Side-chain substitutions in a minibinder against guanylate kinase

This site on guanylate kinase posed a mixed chemical problem. Its largely helical surface combined aromatic and aliphatic side chains with charged residues and exposed backbone, so a binder had to cover greasy patches without stranding polar groups away from water. Every statement here about structure or binding rests on computation, not experiment.

Target sequence: MTIVLLGESGCGKSSVTNELCKNYNYEKIVTYTTRLPREGEVNGEDYFFVSDEEFNNLKEQNFFLETATYNNWQYGTPKDQFSAINDKNQIAILTPSGLRSLCRTRKIFYAFYLNVSFYLNVSRRERLIRILKRGDDIEESYRRNLSDVGMFDGIEKEVDYTINVESKNVQEIAKQISDYVNRIRRTYFGE

Starting binder: MTKAQLVRFMEERAEIMKDEVPDPEVRRLYNEFMKAVDEDKSLDEIARAFRRVLKKAKEVYAAQ

The 64-residue binder met the site mainly through its first and third helices. Residues numbered above 64 below belong to the target, and the rest to the binder. Each mutant was built on and compared with the working design, meaning the best one so far, and only improvements were carried forward.

1. Q5L/A57R changed binder Gln5 in helix 1, which lay against target Tyr161, and Ala57 in helix 3, which touched target Phe112. The verdict was reduced predicted binding. No reliable bound arrangement emerged. A long, charged arginine may have fitted poorly beside the phenyl ring, but this pair could not separate the two effects.

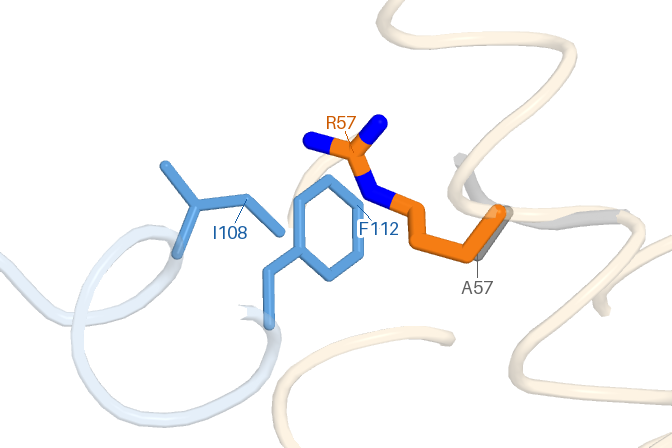
A57R laid onto the earlier design's pose, with the old side chain in gray, the new one in orange, and target Ile108 and Phe112 in blue. Only one of the repeated predictions is pictured each time, with dashes for its possible hydrogen bonds; the text counts only contacts that most of the models share.

2. F50L removed a helix 3 ring that rested on target Tyr188. The mutant's computed binding fell far short of the working design's, and its position on the target was uncertain. Since leucine is also hydrophobic, the size or flat face of the ring probably mattered.

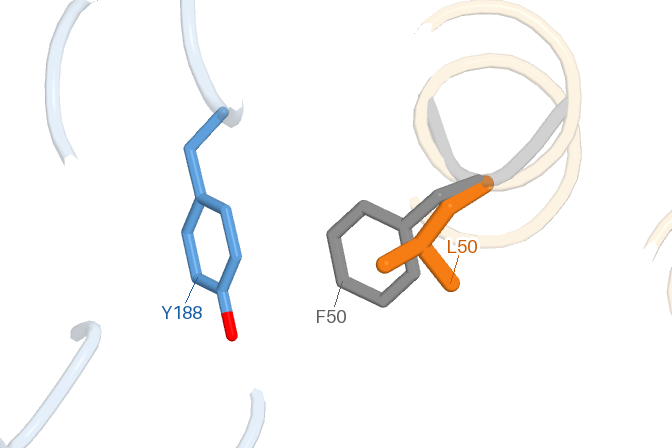
F50L laid onto the earlier pose, beside target Tyr188.

3. R13Q/E20W altered two helix 1 residues. Arg13 formed a salt bridge with target Asp160, hydrogen-bonded to Tyr110 and the Asn115 backbone, and lay against Ala111 and Tyr188, while Glu20 touched target Lys107. Relative to the working design, the pair greatly weakened the predicted association. No dependable complex was modelled. Glutamine could not have kept the salt bridge, though the bulky tryptophan may also have hurt.

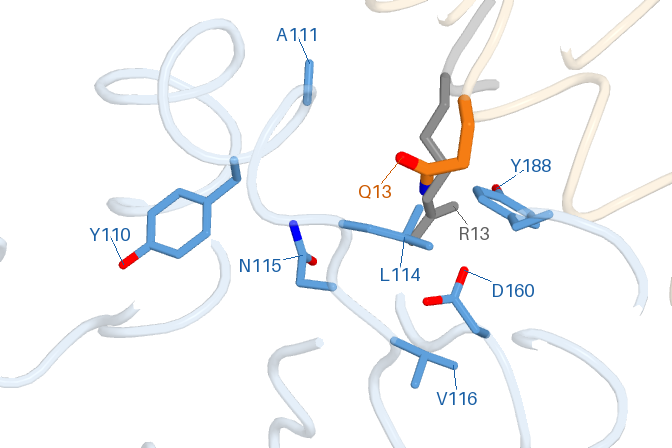
R13Q with target residues including Tyr110, Asn115 and Asp160.

4. F50W enlarged the helix 3 ring lying on target Tyr188. With this substitution, the modelled complex stayed about as strong as before. Trp50 kept that contact, and binder Lys58 gained a hydrogen bond to the Phe112 backbone. The position apparently accepted a bigger aromatic group without profiting from it, and Phe50 stayed.

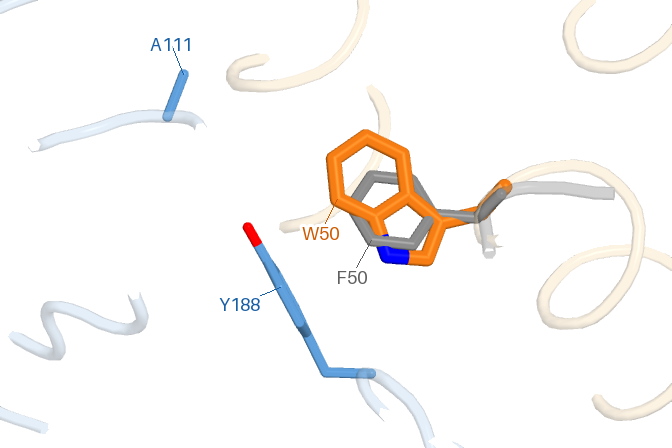
F50W beside target Ala111 and Tyr188.

5. F9S/R51M replaced Phe9 in helix 1, which touched target Val116, Asp160, Ile184 and Tyr188, and Arg51 in helix 3, which hydrogen-bonded to the Thr187 backbone and lay across Tyr188 and Phe189. With both, the binder was expected to rank alongside the working design. Ser9 only grazed Tyr188, while Met51 kept both aromatic neighbors. Binder Met1 and Gln5 lost contacts, but Met10 reached Tyr188, and Leu43 and Ala47 reached Thr187. Gains and losses may have cancelled, and neither substitution was kept.

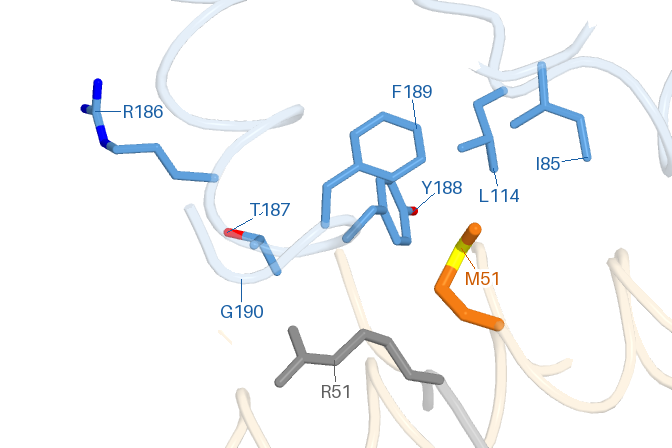
R51M with target residues including Thr187, Tyr188 and Phe189.

6. L6N put a polar amide in place of a helix 1 leucine that leaned on target Arg183. The computed verdict was reduced binding. Asn6 lost that contact and merely brushed Thr187, suggesting that this spot needed nonpolar surface.

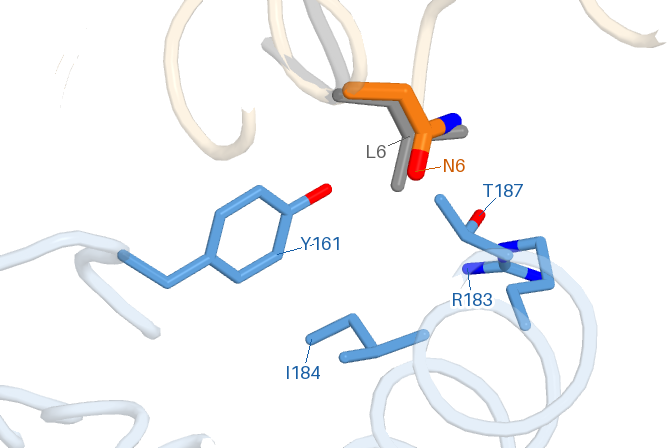
L6N near target Tyr161, Arg183, Ile184 and Thr187.

7. K58P replaced a helix 3 lysine lying against target Phe112. The mutant underperformed the working design in predicted binding. Pro58 still touched the ring, but binder Leu54 and Ala57 no longer did. Proline lacks the backbone hydrogen used in helical hydrogen bonds, so it probably distorted this stretch.

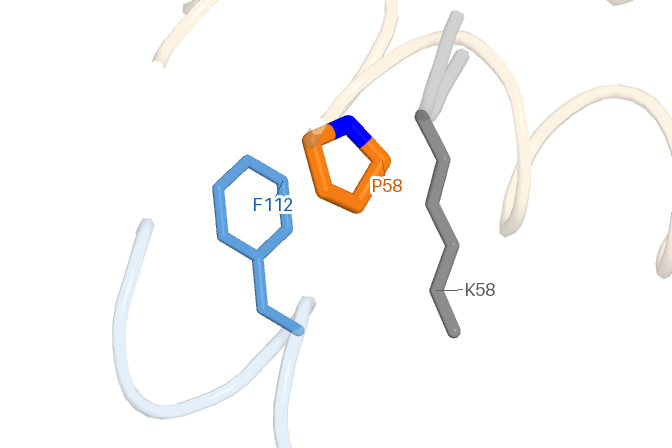
K58P beside target Phe112.

8. F9L/R51V placed smaller aliphatic residues at Phe9, which contacted target Val116, Asp160, Ile184 and Tyr188, and Arg51, which engaged Thr187, Tyr188 and Phe189. Relative to the working design, the pair greatly strengthened the modelled association, and both were carried forward. Leu9 sat against Val116, Asp160 and Tyr161, and Val51 against Tyr188. Binder Met10 moved from Thr187 to Tyr188, Leu43 reached Thr187, and Arg13 added a hydrogen bond to the Leu114 backbone. Less bulk may have let the helices settle better, though this mutant could not apportion the credit.

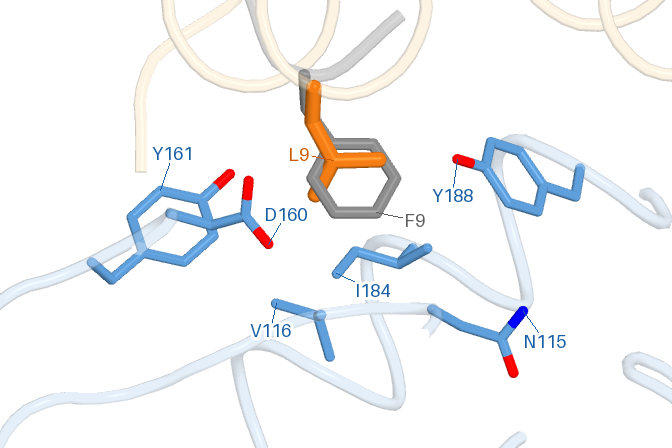
F9L with target residues including Val116, Asp160, Tyr161 and Tyr188.

9. D19E lengthened an acidic helix 1 residue that had no consistent contact with the target. Owing to this substitution, the predicted complex weakened. Glu19 found no lasting partner either, so the contacts did not explain the result.

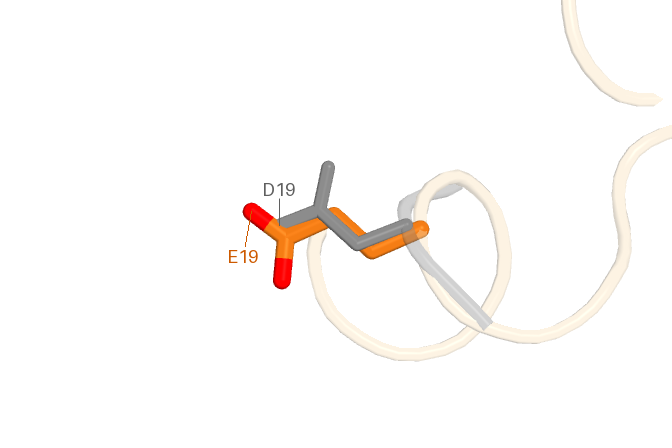
D19E, with no target residue close enough to be drawn.

10. Q5L, this time alone, replaced the helix 1 glutamine resting on target Tyr161. With it, the binder was predicted to rank below the working design. Leu5 only skimmed Asp160 and Tyr161, and binder Leu9 lost Val116, although Arg13 gained contact with Asn115. A branched hydrocarbon may have suited this partly polar spot less well than a flexible amide.

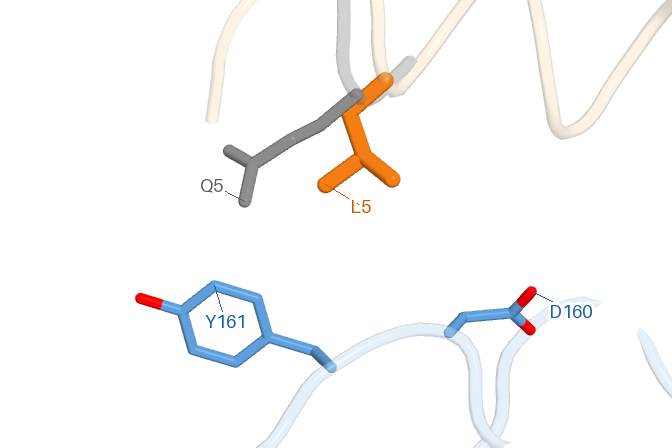
Q5L beside target Asp160 and Tyr161.

11. E20D shortened the helix 1 glutamate that now lay along target Lys107 and Ile108. The verdict was sharply reduced computed binding. Asp20 hardly reached either residue, and binder Ile16 traded Tyr110 for Ile108. Because the charge was unchanged, lost reach was a likely cause, perhaps along with aspartate's poorer helix propensity.

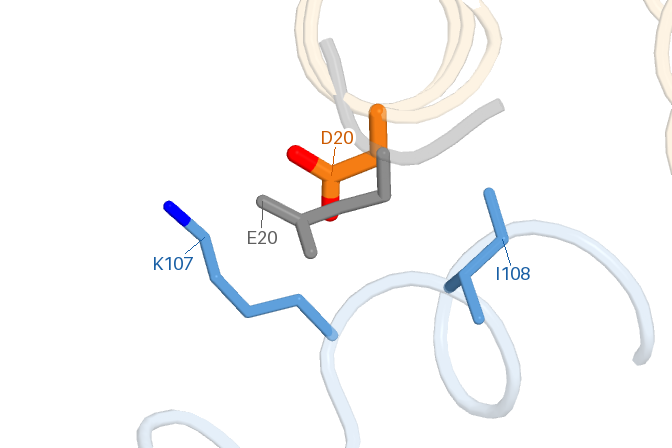
E20D beside target Lys107 and Ile108.

12. Q5R/R13L changed Gln5, next to target Tyr161, and Arg13, which bonded to Tyr110, Asp160 and the backbone of Leu114 and Asn115. The mutant's predicted binding lagged far behind the working design's. It could not be placed on the target with confidence. Leucine can supply none of those polar bonds, a plausible cause, although Arg5 may have contributed.

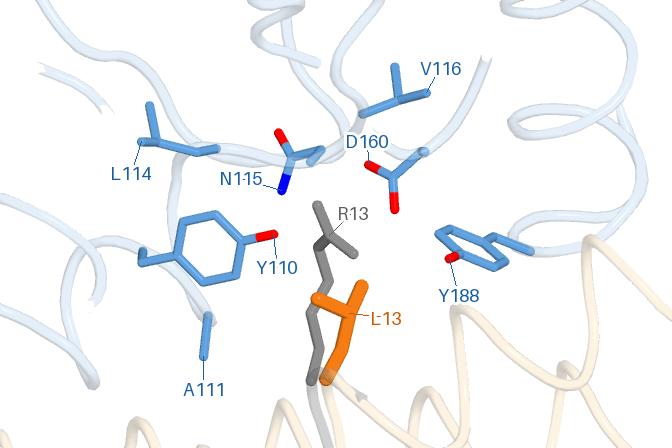
R13L laid onto the earlier pose, among target residues including Tyr110, Leu114, Asn115 and Asp160.

13. E20I exchanged the glutamate against target Lys107 and Ile108 for a branched hydrophobic residue. Relative to the working design, it greatly weakened the computed association, leaving no trustworthy pose. Together with E20D, this suggested that the position needed both length and a polar tip, perhaps a negative charge near the lysine, although no salt bridge was modelled there.

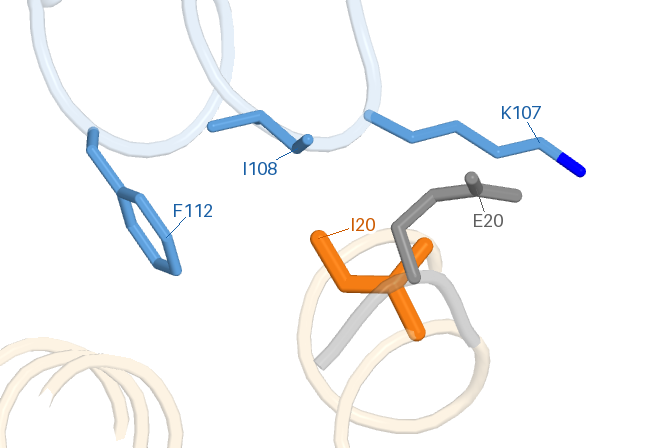
E20I near target Lys107, Ile108 and Phe112.

14. R13F/F50V replaced both the helix 1 arginine paired with target Asp160 and the helix 3 ring on target Tyr188. Owing to the pair, the modelled complex weakened severely, with no well-defined binding geometry. Losing either the polar network or the aromatic packing could have been responsible.

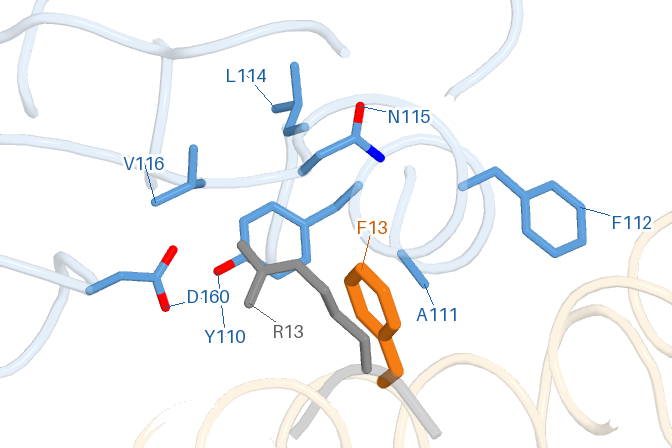
R13F laid onto the earlier pose, among target residues including Tyr110, Asn115 and Asp160.

15. L54Y introduced a phenol ring where a helix 3 leucine touched target Ile85 and Phe112. With it, the binder was expected to rank above the working design, and Tyr54 was carried forward. It kept both contacts and hydrogen-bonded to the Phe112 backbone, while binder Met17 reached Ala111 and Lys58 reached Tyr113. Tyrosine probably helped by covering the hydrophobic patch while satisfying a backbone group beside it.

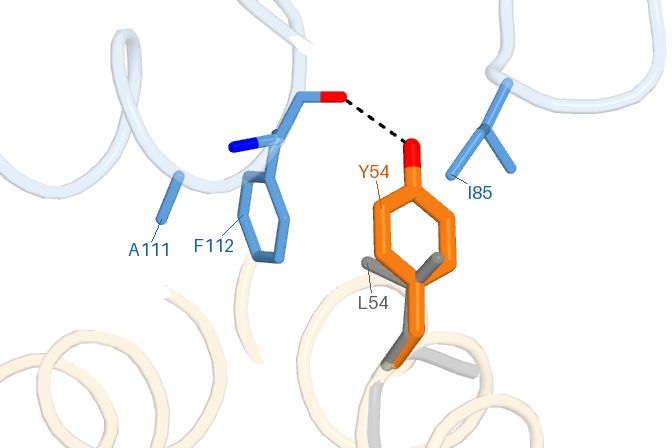
L54Y beside target Ile85, Ala111 and Phe112.

16. R13I/Y54F removed the arginine that bonded to target Asp160 and its surroundings, along with the hydroxyl that bonded to the Phe112 backbone. The verdict was greatly reduced predicted binding, and no convincing complex emerged. This resembled the other Arg13 replacements, so it could not establish the hydroxyl's own worth.

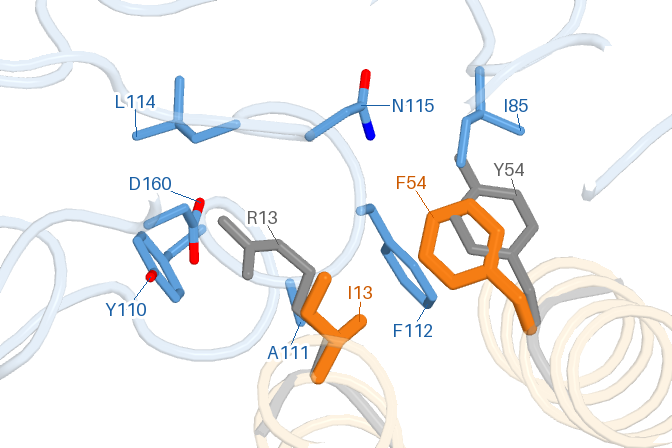
R13I/Y54F laid onto the earlier pose, with target residues including Ile85, Tyr110, Phe112 and Asp160.

17. M10I/E12H altered helix 1 at Met10, which touched target Tyr188, and Glu12, which hydrogen-bonded to Tyr110 but sat near the like-charged Asp160. The mutant underperformed the working design in computed binding. Ile10 touched Thr187 instead, and His12 lay against Tyr110 without the hydrogen bond. Any relief of charge repulsion was apparently outweighed by one or both losses.

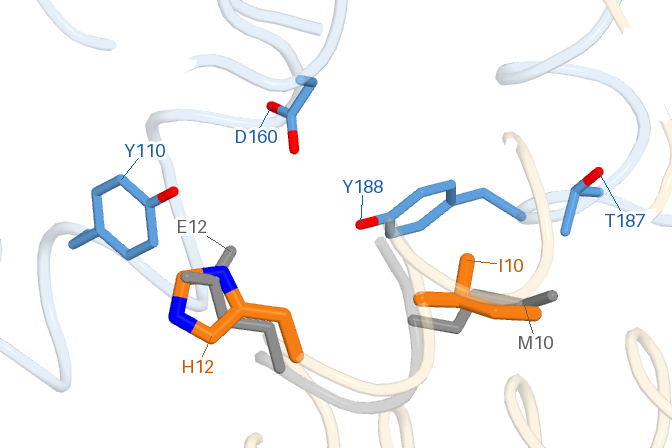
M10I/E12H with target Tyr110, Asp160, Thr187 and Tyr188.

18. V51R restored the original arginine where the helix 3 valine now touched target Tyr188 and Phe189. Relative to the working design, it weakened the predicted association. Arg51 hydrogen-bonded to the backbone of Arg186 and Thr187 and stretched along Thr187 through Gly190. However, binder Met10 slipped from Tyr188 to Thr187, Leu43 lost Thr187, and Glu12 lost its packing against Tyr110. Despite new Tyr188 contacts from Leu9 and Tyr54, the arginine may have spoiled the overall fit. This suggested that Val51 had contributed to the gain from F9L/R51V.

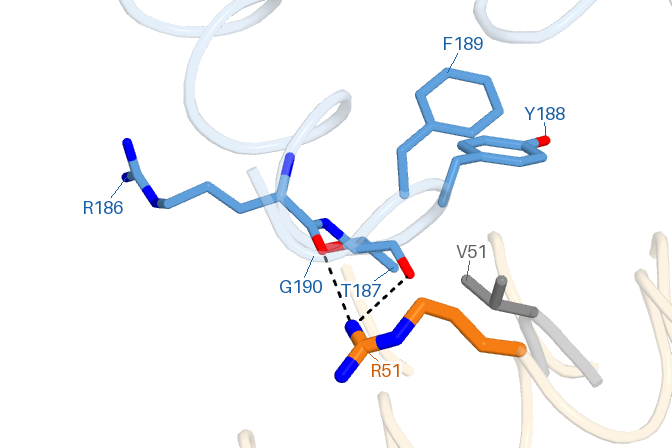
V51R beside target Arg186, Thr187, Tyr188, Phe189 and Gly190.

The best design overall was F9L/R51V/L54Y. It was predicted to bind far better than the starting binder, through a confidently modelled interface.

Final binder: MTKAQLVRLMEERAEIMKDEVPDPEVRRLYNEFMKAVDEDKSLDEIARAFVRVYKKAKEVYAAQ

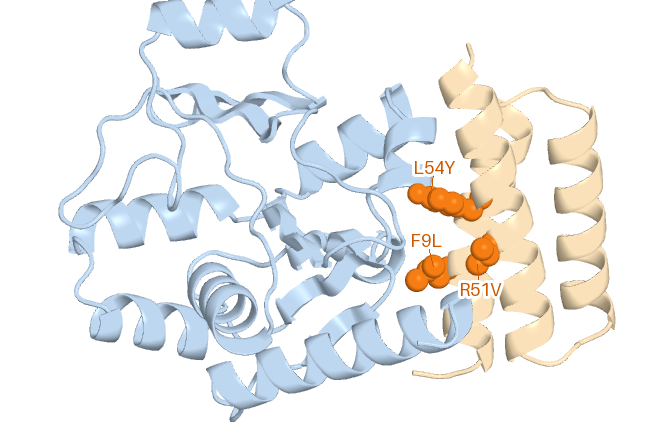
The whole final complex, with the target in pale blue, the binder in pale orange, and the F9L/R51V/L54Y side chains as orange spheres.

On binder helix 1, the predictions favored Arg13 for bonding to target Asp160, Tyr110 and the backbone of Leu114 and Asn115. Every mutant lacking it fared far worse, though each carried a second substitution. They also favored full-length Glu20 against target Lys107 and Ile108, Gln5 against Tyr161, and nonpolar Leu6 near Arg183 and Ile184. Leu9 belonged to the preferred combination but was never tested alone.

On helix 3, they favored an aromatic residue at position 50 against target Tyr188, compact Val51 beside Tyr188 and Phe189, and Tyr54 for both packing and hydrogen bonding at Phe112. They argued against proline at 58, a smaller aliphatic residue at 50, a shortened or hydrophobic side chain at 20, and arginine at 51, whose extra hydrogen bonds came with weaker predicted binding.